# Fitting a nanobody to a Bacillus DUF5640 protein

The nanobody covers a patch of strands, rich in hydrophobic side chains, and the neighbouring loops on a DUF5640 domain-containing protein from Bacillus.

Target sequence: MRFHKLLLASIFTLVLLAGCSSDSSKVVGEWVDQFGVMTFEFKKDGAYTLDSGYGGNEGTYEVDGKNLTLNFNDQTLKFAYNFNGDKLELKGEGDVQPIVLTKVE

Starting nanobody: QVQLVESGGGLVQSGDSLRLSCTASGRSISGLSMGWYRQAPGKRRELVADINLYGFTFYADSVKGRFTISRDNTKDTVYLQMNSLKPEDTAVYYCNARDGETGEEYWGKGTQVTVSS

Folding the sequences together gives this model.
Amino acid sequence: MRFHKLLLASIFTLVLLAGCSSDSSKVVGEWVDQFGVMTFEFKKDGAYTLDSGYGGNEGTYEVDGKNLTLNFNDQTLKFAYNFNGDKLELKGEGDVQPIVLTKVE
Amino acid sequence: QVQLVESGGGLVQSGDSLRLSCTASGRSISGLSMGWYRQAPGKRRELVADINLYGFTFYADSVKGRFTISRDNTKDTVYLQMNSLKPEDTAVYYCNARDGETGEEYWGKGTQVTVSS
Repeated sequence: MRFHKLLLASIFTLVLLAGCSSDSSKVVGEWVDQFGVMTFEFKKDGAYTLDSGYGGNEGTYEVDGKNLTLNFNDQTLKFAYNFNGDKLELKGEGDVQPIVLTKVE
Repeated sequence: QVQLVESGGGLVQSGDSLRLSCTASGRSISGLSMGWYRQAPGKRRELVADINLYGFTFYADSVKGRFTISRDNTKDTVYLQMNSLKPEDTAVYYCNARDGETGEEYWGKGTQVTVSS
């Protein structure tokens, strides 16, 4: 019985660690937008924080090779993403301003 | 040259819903962060809700879960959906806009919202 618990725990841990992609790893860190009005922190555990001059929010994010998705305040925002040099470009739906992020570190 | 015109205010009963609109003229709102402020008699003007130029929203604690801000850049319009209205929500509601590049700020003239018990 103890051997099965240890094996299941090990398999579960490995699956979680193996779920990190290179794009997910590249997103981790602190980023500022092109106008300096927002600062994002994307954490290794899938959490994020956003700080702006009018408040902040926090939630979870996912990266699936095509889109970066933010979940917060019962909202879901989906962005097509592209790494362009040192920048992370996020394009949302509609005609809202596209986001260009530069890593702080 | 940028003008903000609020509409949709009025007198409603406690528990009712109301939708405010703010339409910009003189430029597109796509580069603007937009917000709603309110001022009750004898009180300071306070932030109600903000939607930045990227579409991220921020709310005062007193309105979270009841009010929703949204934007339609194709109509140069920002909305405030106000649900479960309370007498405490009685105020003049002002539209605000801020240019993301220049920081220039614009204000509307306001619309009255009155919530009776």

Every structure and change in binding described here is computed, and none is measured. Residues are numbered sequentially along each chain, without an antibody numbering scheme, and both partners happen to have a Tyr54. Each step makes one or more swaps in the template, the best nanobody so far.

## 1. D50E and F58I

Does predicted binding rise after D50E and F58I?

No, it falls, and the template stays. In CDR2, the binder's second binding loop, Glu50 rests against target Tyr54 as Asp50 does. But where Phe58 covers target Leu50, Tyr54, Gly55 and Gly56, Ile58 only grazes that tyrosine, and binder Arg98 loses its hydrogen bond to it. The missing flat ring is a plausible cause, though the swaps are not separated.

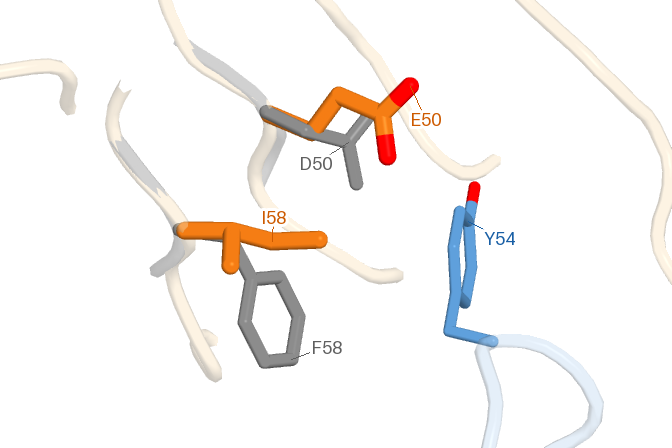
F58I and D50E beside target Tyr54, with the old binder laid onto the new pose, old side chains in gray, new ones in orange and the target in blue. Dashes in these pictures mark polar contacts in a single prediction; the description keeps to bonds found in a majority of the models.

## 2. D50M

Is it true that D50M would leave binding unaffected?

No, predicted binding rises, and this becomes the template. Met50 still lies against target Tyr54, and the backbones of binder framework residues Asn73 and Thr74 gain hydrogen bonds to target Asp95. However, binder Asp72 nears that like charge, Arg98 loses its bond to target Tyr54, and Phe58 leaves target Gly55 and Gly56. Methionine generally suits an aromatic neighbour, but these mixed changes do not clearly explain the gain.

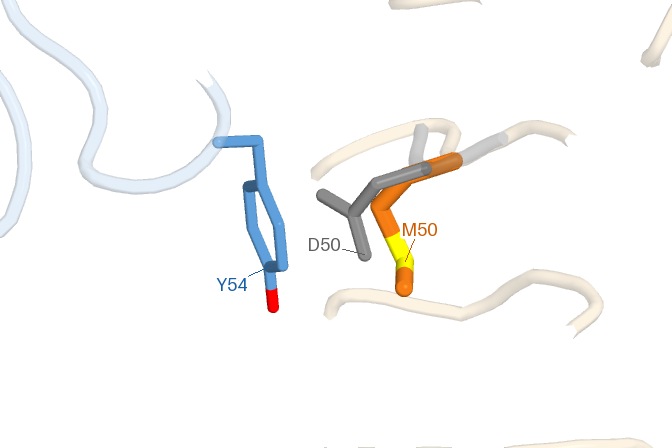
D50M next to target Tyr54.

## 3. S30A, F56H and T57V

Do S30A, F56H and T57V leave the target more firmly bound than the template does?

No, far less firmly in the prediction, so they are dropped. In the template, CDR1's Ser30 brushes target Gln97 and Thr57 hydrogen-bonds to target Gln75. Binder Phe56 sits in a pocket of target Met38, Phe40, Leu50, Leu70, Phe72, Leu77, Phe79 and Ile99. The variant cannot be placed reliably, so its contacts are unknown, but polar histidine seems a poor match for so oily a site.

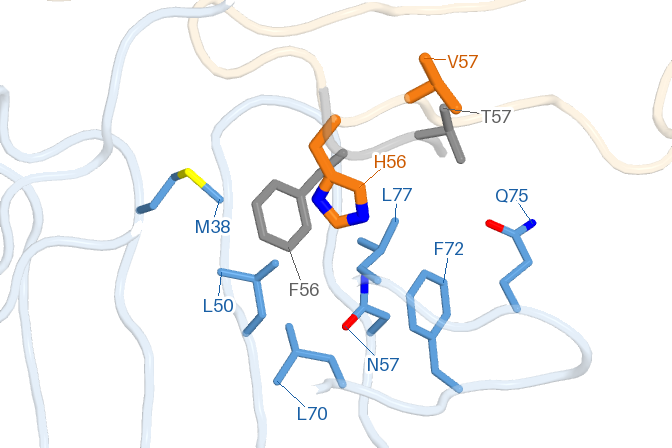
F56H and T57V, with target residues including Met38, Leu50, Phe72 and Gln75.

## 4. G31E, G55L and F56I

Is the variant with G31E, G55L and F56I better, worse or tied?

Worse, as modelled, and the template stands. Binder Leu55 gains a firmer contact with target Val96, while Glu31 finds no lasting partner. Ile56 retains only target Met38, Leu50 and Leu77, and binder Leu53 comes away from target Phe35. The shorter, branched isoleucine probably leaves part of the pocket empty.

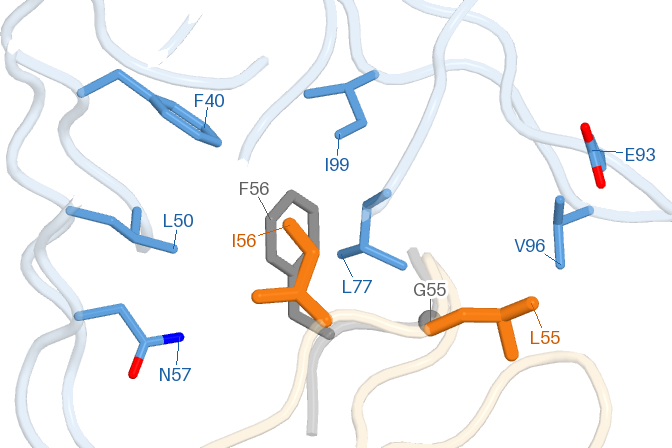
F56I and G55L, with target residues including Phe40, Leu50, Leu77 and Val96.

## 5. T57L and G100E

Does computed binding rise after T57L and G100E?

Yes, it rises, and both join Met50 in the template. Binder Leu57 trades threonine's hydrogen bonds to target Gln75 for close packing, and its backbone bonds to target Asn57. In CDR3, where Gly100 only skims the surface, Glu100 reaches target Val37 and hydrogen-bonds to target Tyr54. Binder Leu47 and Asn52 also close around that tyrosine. Either swap, or both, could supply the gain.

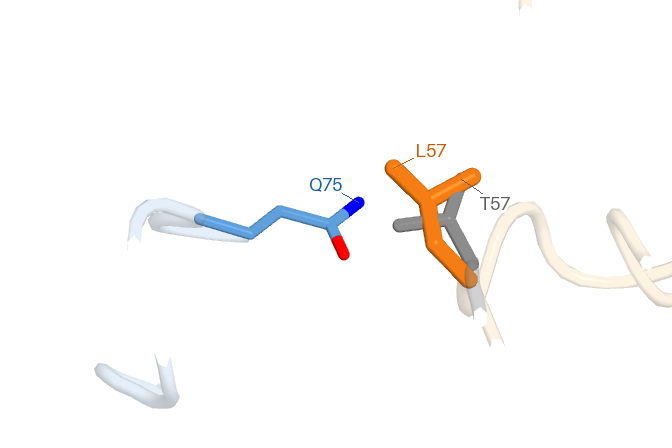
T57L beside target Gln75.

## 6. F56Y, L57I and F58P

Would F56Y, L57I and F58P leave binding as it is?

No, predicted binding drops sharply, and none is kept. Binder Tyr56 still meets target Met38 and Leu50, but leaves the rest of the pocket for Ser52 and a hydrogen bond to Asn57, perhaps because its hydroxyl resists burial. Ile57 has no steady contact. Of the surface Phe58 covers, target Leu50, Ser52, Tyr54, Gly55 and Asn57, Pro58 keeps only the tyrosine.

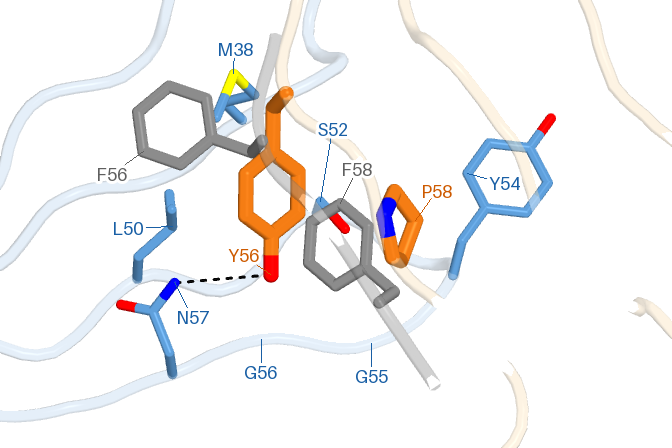
F56Y and F58P, with target residues including Met38, Ser52, Tyr54 and Asn57.

## 7. L53I and Y54F

Is the target held more firmly after L53I and Y54F?

No, about as firmly in the model, so the template is unchanged. Binder Ile53 keeps target Phe35 but loses leucine's contact and backbone hydrogen bond with Gln97. Binder Phe54, lacking a hydroxyl, gives up hydrogen bonds to target Asp33 and Gln34 while spreading onto Phe35 and Val37. The wider nonpolar contact may offset the lost bonds.

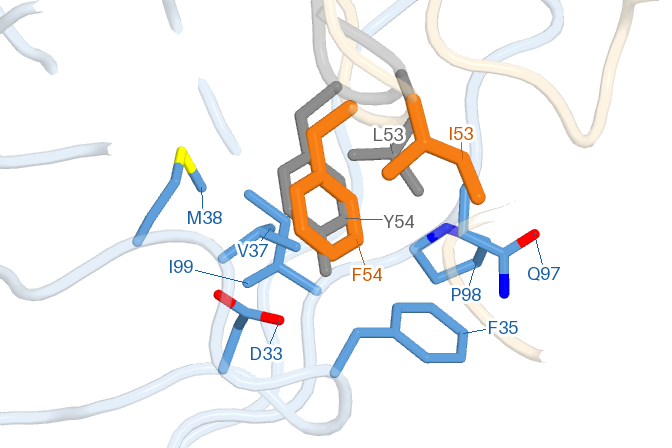
Y54F and L53I, with target residues including Asp33, Phe35, Val37 and Gln97.

## 8. M50W, Y54M and F58H

Do M50W, Y54M and F58H come out better, worse or level?

Far worse by prediction, and they are discarded. In the template, Met50 and Phe58 flank target Tyr54, while the binder's own Tyr54 lies among target Asp33, Met38 and Gln97 to Ile99. No trustworthy arrangement emerges for the variant, so contacts cannot show whether added bulk, a lost ring or greater polarity is responsible.

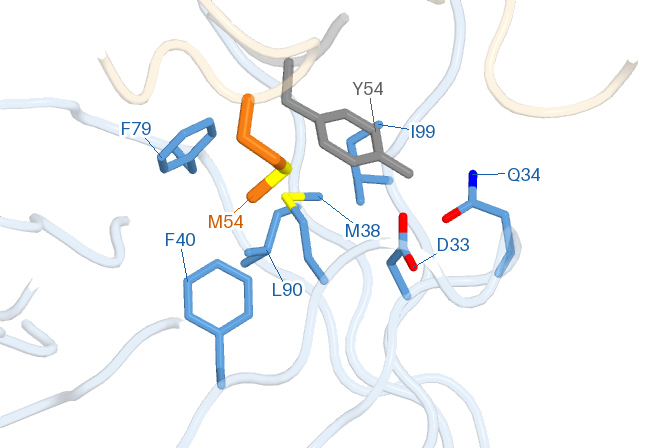
Y54M, with target residues including Asp33, Gln34, Met38 and Ile99.

## 9. G31Q, L53V and F58L

Does modelled binding increase with G31Q, L53V and F58L?

No, it falls steeply, and the template remains. Binder Gln31 just reaches target Gln97, and Val53 preserves leucine's contacts. Leu58, however, holds only target Tyr54, from which binder Ser33 and Asn52 withdraw. As in step 1, an aliphatic side chain at 58 covers less than phenylalanine, making it the likeliest suspect.

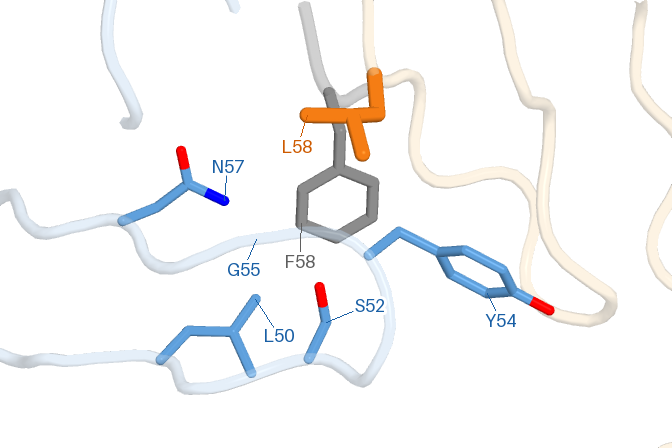
F58L with target Leu50, Ser52, Tyr54, Gly55 and Asn57.

## 10. M50Y and F58Y

Is it true that M50Y and F58Y would make no difference?

No, binding is expected to drop, and neither is retained. Both new tyrosines touch target Tyr54, but Tyr58 loses phenylalanine's other partners, and binder Ser33 and Asn52 again pull away. Being aromatic is apparently not enough, and the two larger side chains may crowd this spot.

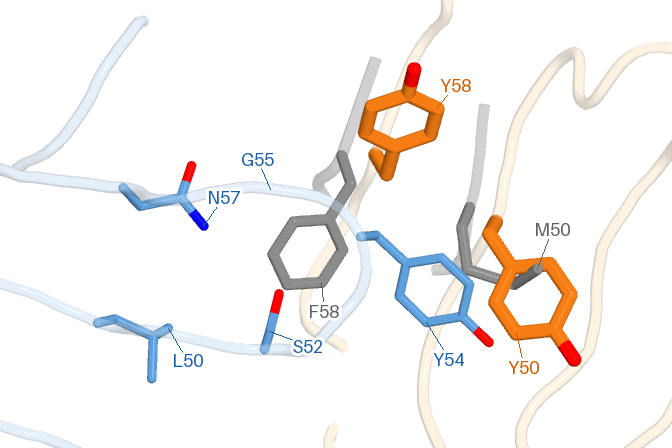
F58Y and M50Y, with target residues including Leu50, Ser52 and Tyr54.

## 11. L53M, F56W and F58Y

Do L53M, F56W and F58Y give a firmer hold than the template's?

No, the predicted hold is much weaker, and the swaps are set aside. Binder Met53 keeps target Phe35 and the backbone bond to Gln97. Trp56 occupies the pocket but misses target Phe72 and Ile99, suggesting that a bigger ring fits it less well. Tyr58 again meets only target Tyr54, so the blame may be shared.

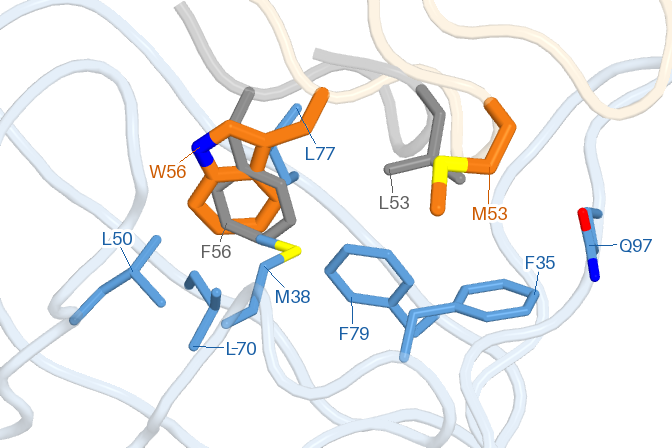
F56W and L53M, with target residues including Phe35, Leu70, Phe79 and Gln97.

## 12. F56S, F58Y and R98Q

Better, worse or a tie: where do F56S, F58Y and R98Q land?

Far worse in the computation, leaving the template in place. The binder shifts on the target. Small, polar Ser56 keeps only target Leu50 from the pocket and hydrogen-bonds to target Ser52 and the backbone of Gly56. Tyr58 is confined to target Tyr54, and Gln98 loses arginine's faint touch there. The new polar bonds seem unable to replace a buried ring.

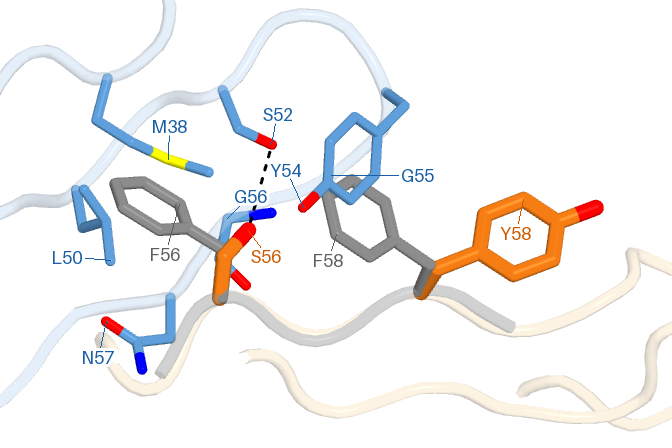
F56S and F58Y near target Leu50, Ser52, Tyr54 and Gly56, with the old binder laid onto the new pose.

## 13. L53Y and E100M

Does predicted binding climb after L53Y and E100M?

No, it falls a long way, and both are dropped. Binder Tyr53 stays on target Phe35 but loses Gln97, backbone bond included, and binder Tyr54 also leaves that glutamine. Met100 keeps target Val37 without glutamate's hydrogen bond to target Tyr54. Step 7 loses the same backbone bond at no clear cost, so that loss alone is an unlikely explanation.

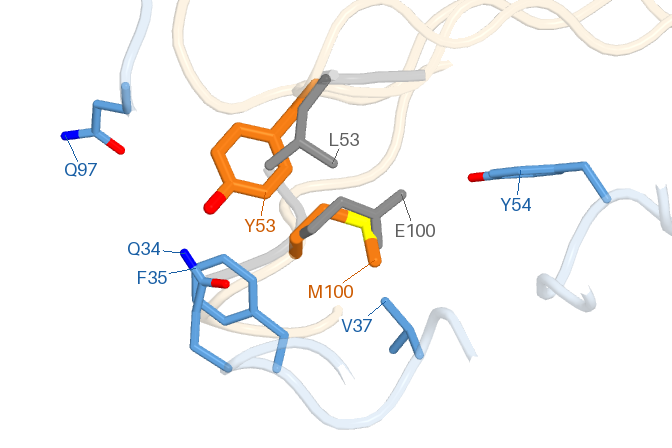
L53Y and E100M with target Gln34, Phe35, Val37, Tyr54 and Gln97.

## 14. F56M and R98G

Would binding be unaffected by F56M and R98G?

No, it drops in the model, and the template holds. Binder Met56 reaches much of the pocket but not target Leu70, Phe79 or Ile99. Gly98 gives up only a glancing contact with target Tyr54, though glycine could also loosen CDR3. A flexible chain probably fills the pocket less snugly than a phenyl ring.

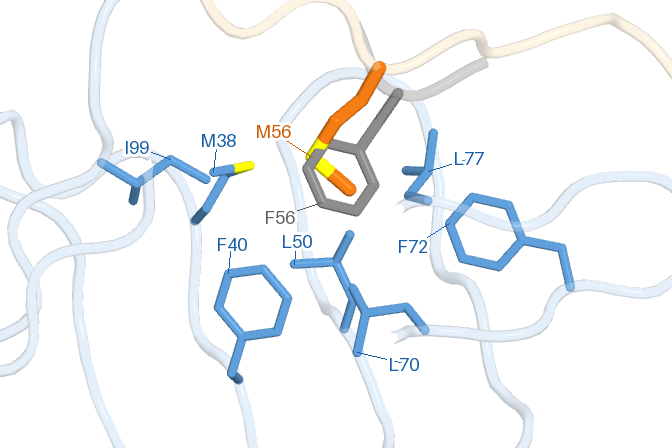
F56M, with target residues including Met38, Phe40, Leu70 and Ile99.

## 15. G31W, M50D and L57K

Is the target bound more firmly with G31W, M50D and L57K?

Yes, more firmly as predicted, and this is the new template. Where Gly31 has no steady partner, Trp31 lays its broad ring against target Phe35 and Gln97. Binder Asp50 and Arg98 both hydrogen-bond to target Tyr54, although Ser33 and Asn52 leave it. Lys57 lies along target Gln75, and its backbone bond moves there from target Asn57. Since methionine beats aspartate in step 2, the return to Asp50 may depend on its companions or be carried by them.

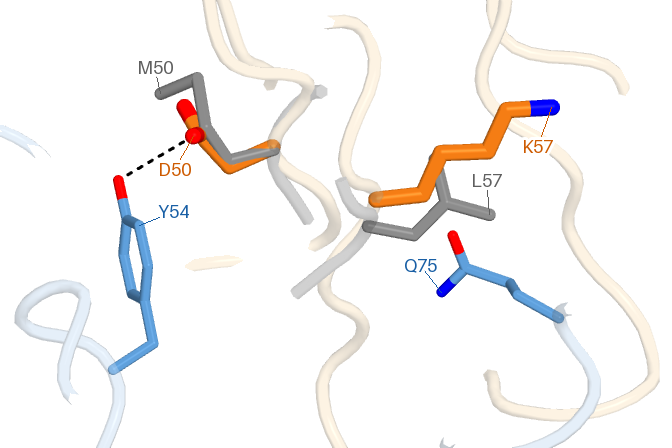
L57K and M50D with target Tyr54 and Gln75.

## 16. D50M and F56L

Is the variant with D50M and F56L better, worse or tied?

Worse, by prediction, so the template stays. Binder Leu56 touches only target Leu77 in the pocket. Met50 remains against target Tyr54, but the hydrogen bonds from binder positions 50 and 98 disappear, and Trp31 leaves target Phe35. An underfilled pocket is a likely cause, though D50M may also cost something in this setting.

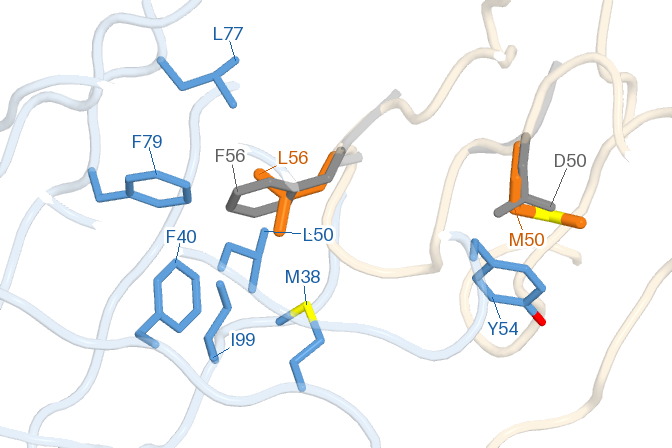
F56L and D50M, with target residues including Phe40, Tyr54, Leu77 and Phe79.

## The best design

The template from step 15 is the best overall. It differs from the start by G31W, T57K and G100E, has a confidently modelled interface and is predicted to bind far better.

Final nanobody: QVQLVESGGGLVQSGDSLRLSCTASGRSISWLSMGWYRQAPGKRRELVADINLYGFKFYADSVKGRFTISRDNTKDTVYLQMNSLKPEDTAVYYCNARDEETGEEYWGKGTQVTVSS

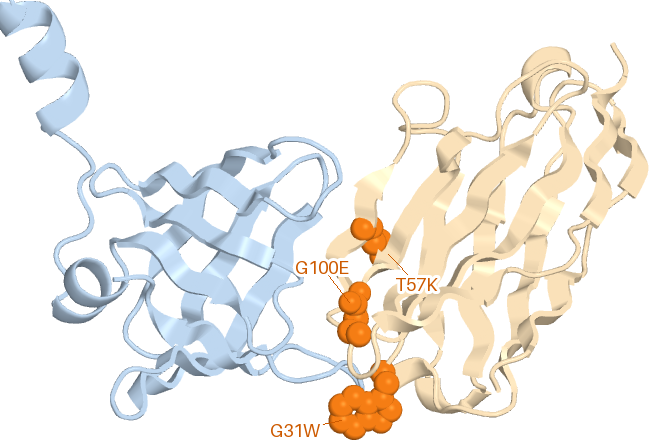
The whole final complex, with the target pale blue, the binder pale orange and side chains that differ from the start as orange spheres.

## What this target wants from a binder

The predictions favor an interface built on CDR2, with Phe56 filling the hydrophobic pocket on the target's strands and Phe58 spanning target Leu50, Ser52 and Tyr54. Every variant replacing either fares worse, although each carries other swaps too. Beside them, binder position 53 suits leucine or isoleucine against target Phe35, and position 54 suits an aromatic ring whose hydroxyl appears optional.

Around that core, the favored design has tryptophan at 31 against target Phe35 and Gln97, a long side chain at 57 along target Gln75, and glutamate at 100 by target Val37, none of them tested alone. Position 50 takes methionine or aspartate against target Tyr54, depending on the surrounding swaps.

The predictions argue against smaller, bulkier or more polar replacements at 56 and 58 and, less certainly, against large rings at 50 or 53. They favor keeping both phenylalanines and adding contacts at the rim.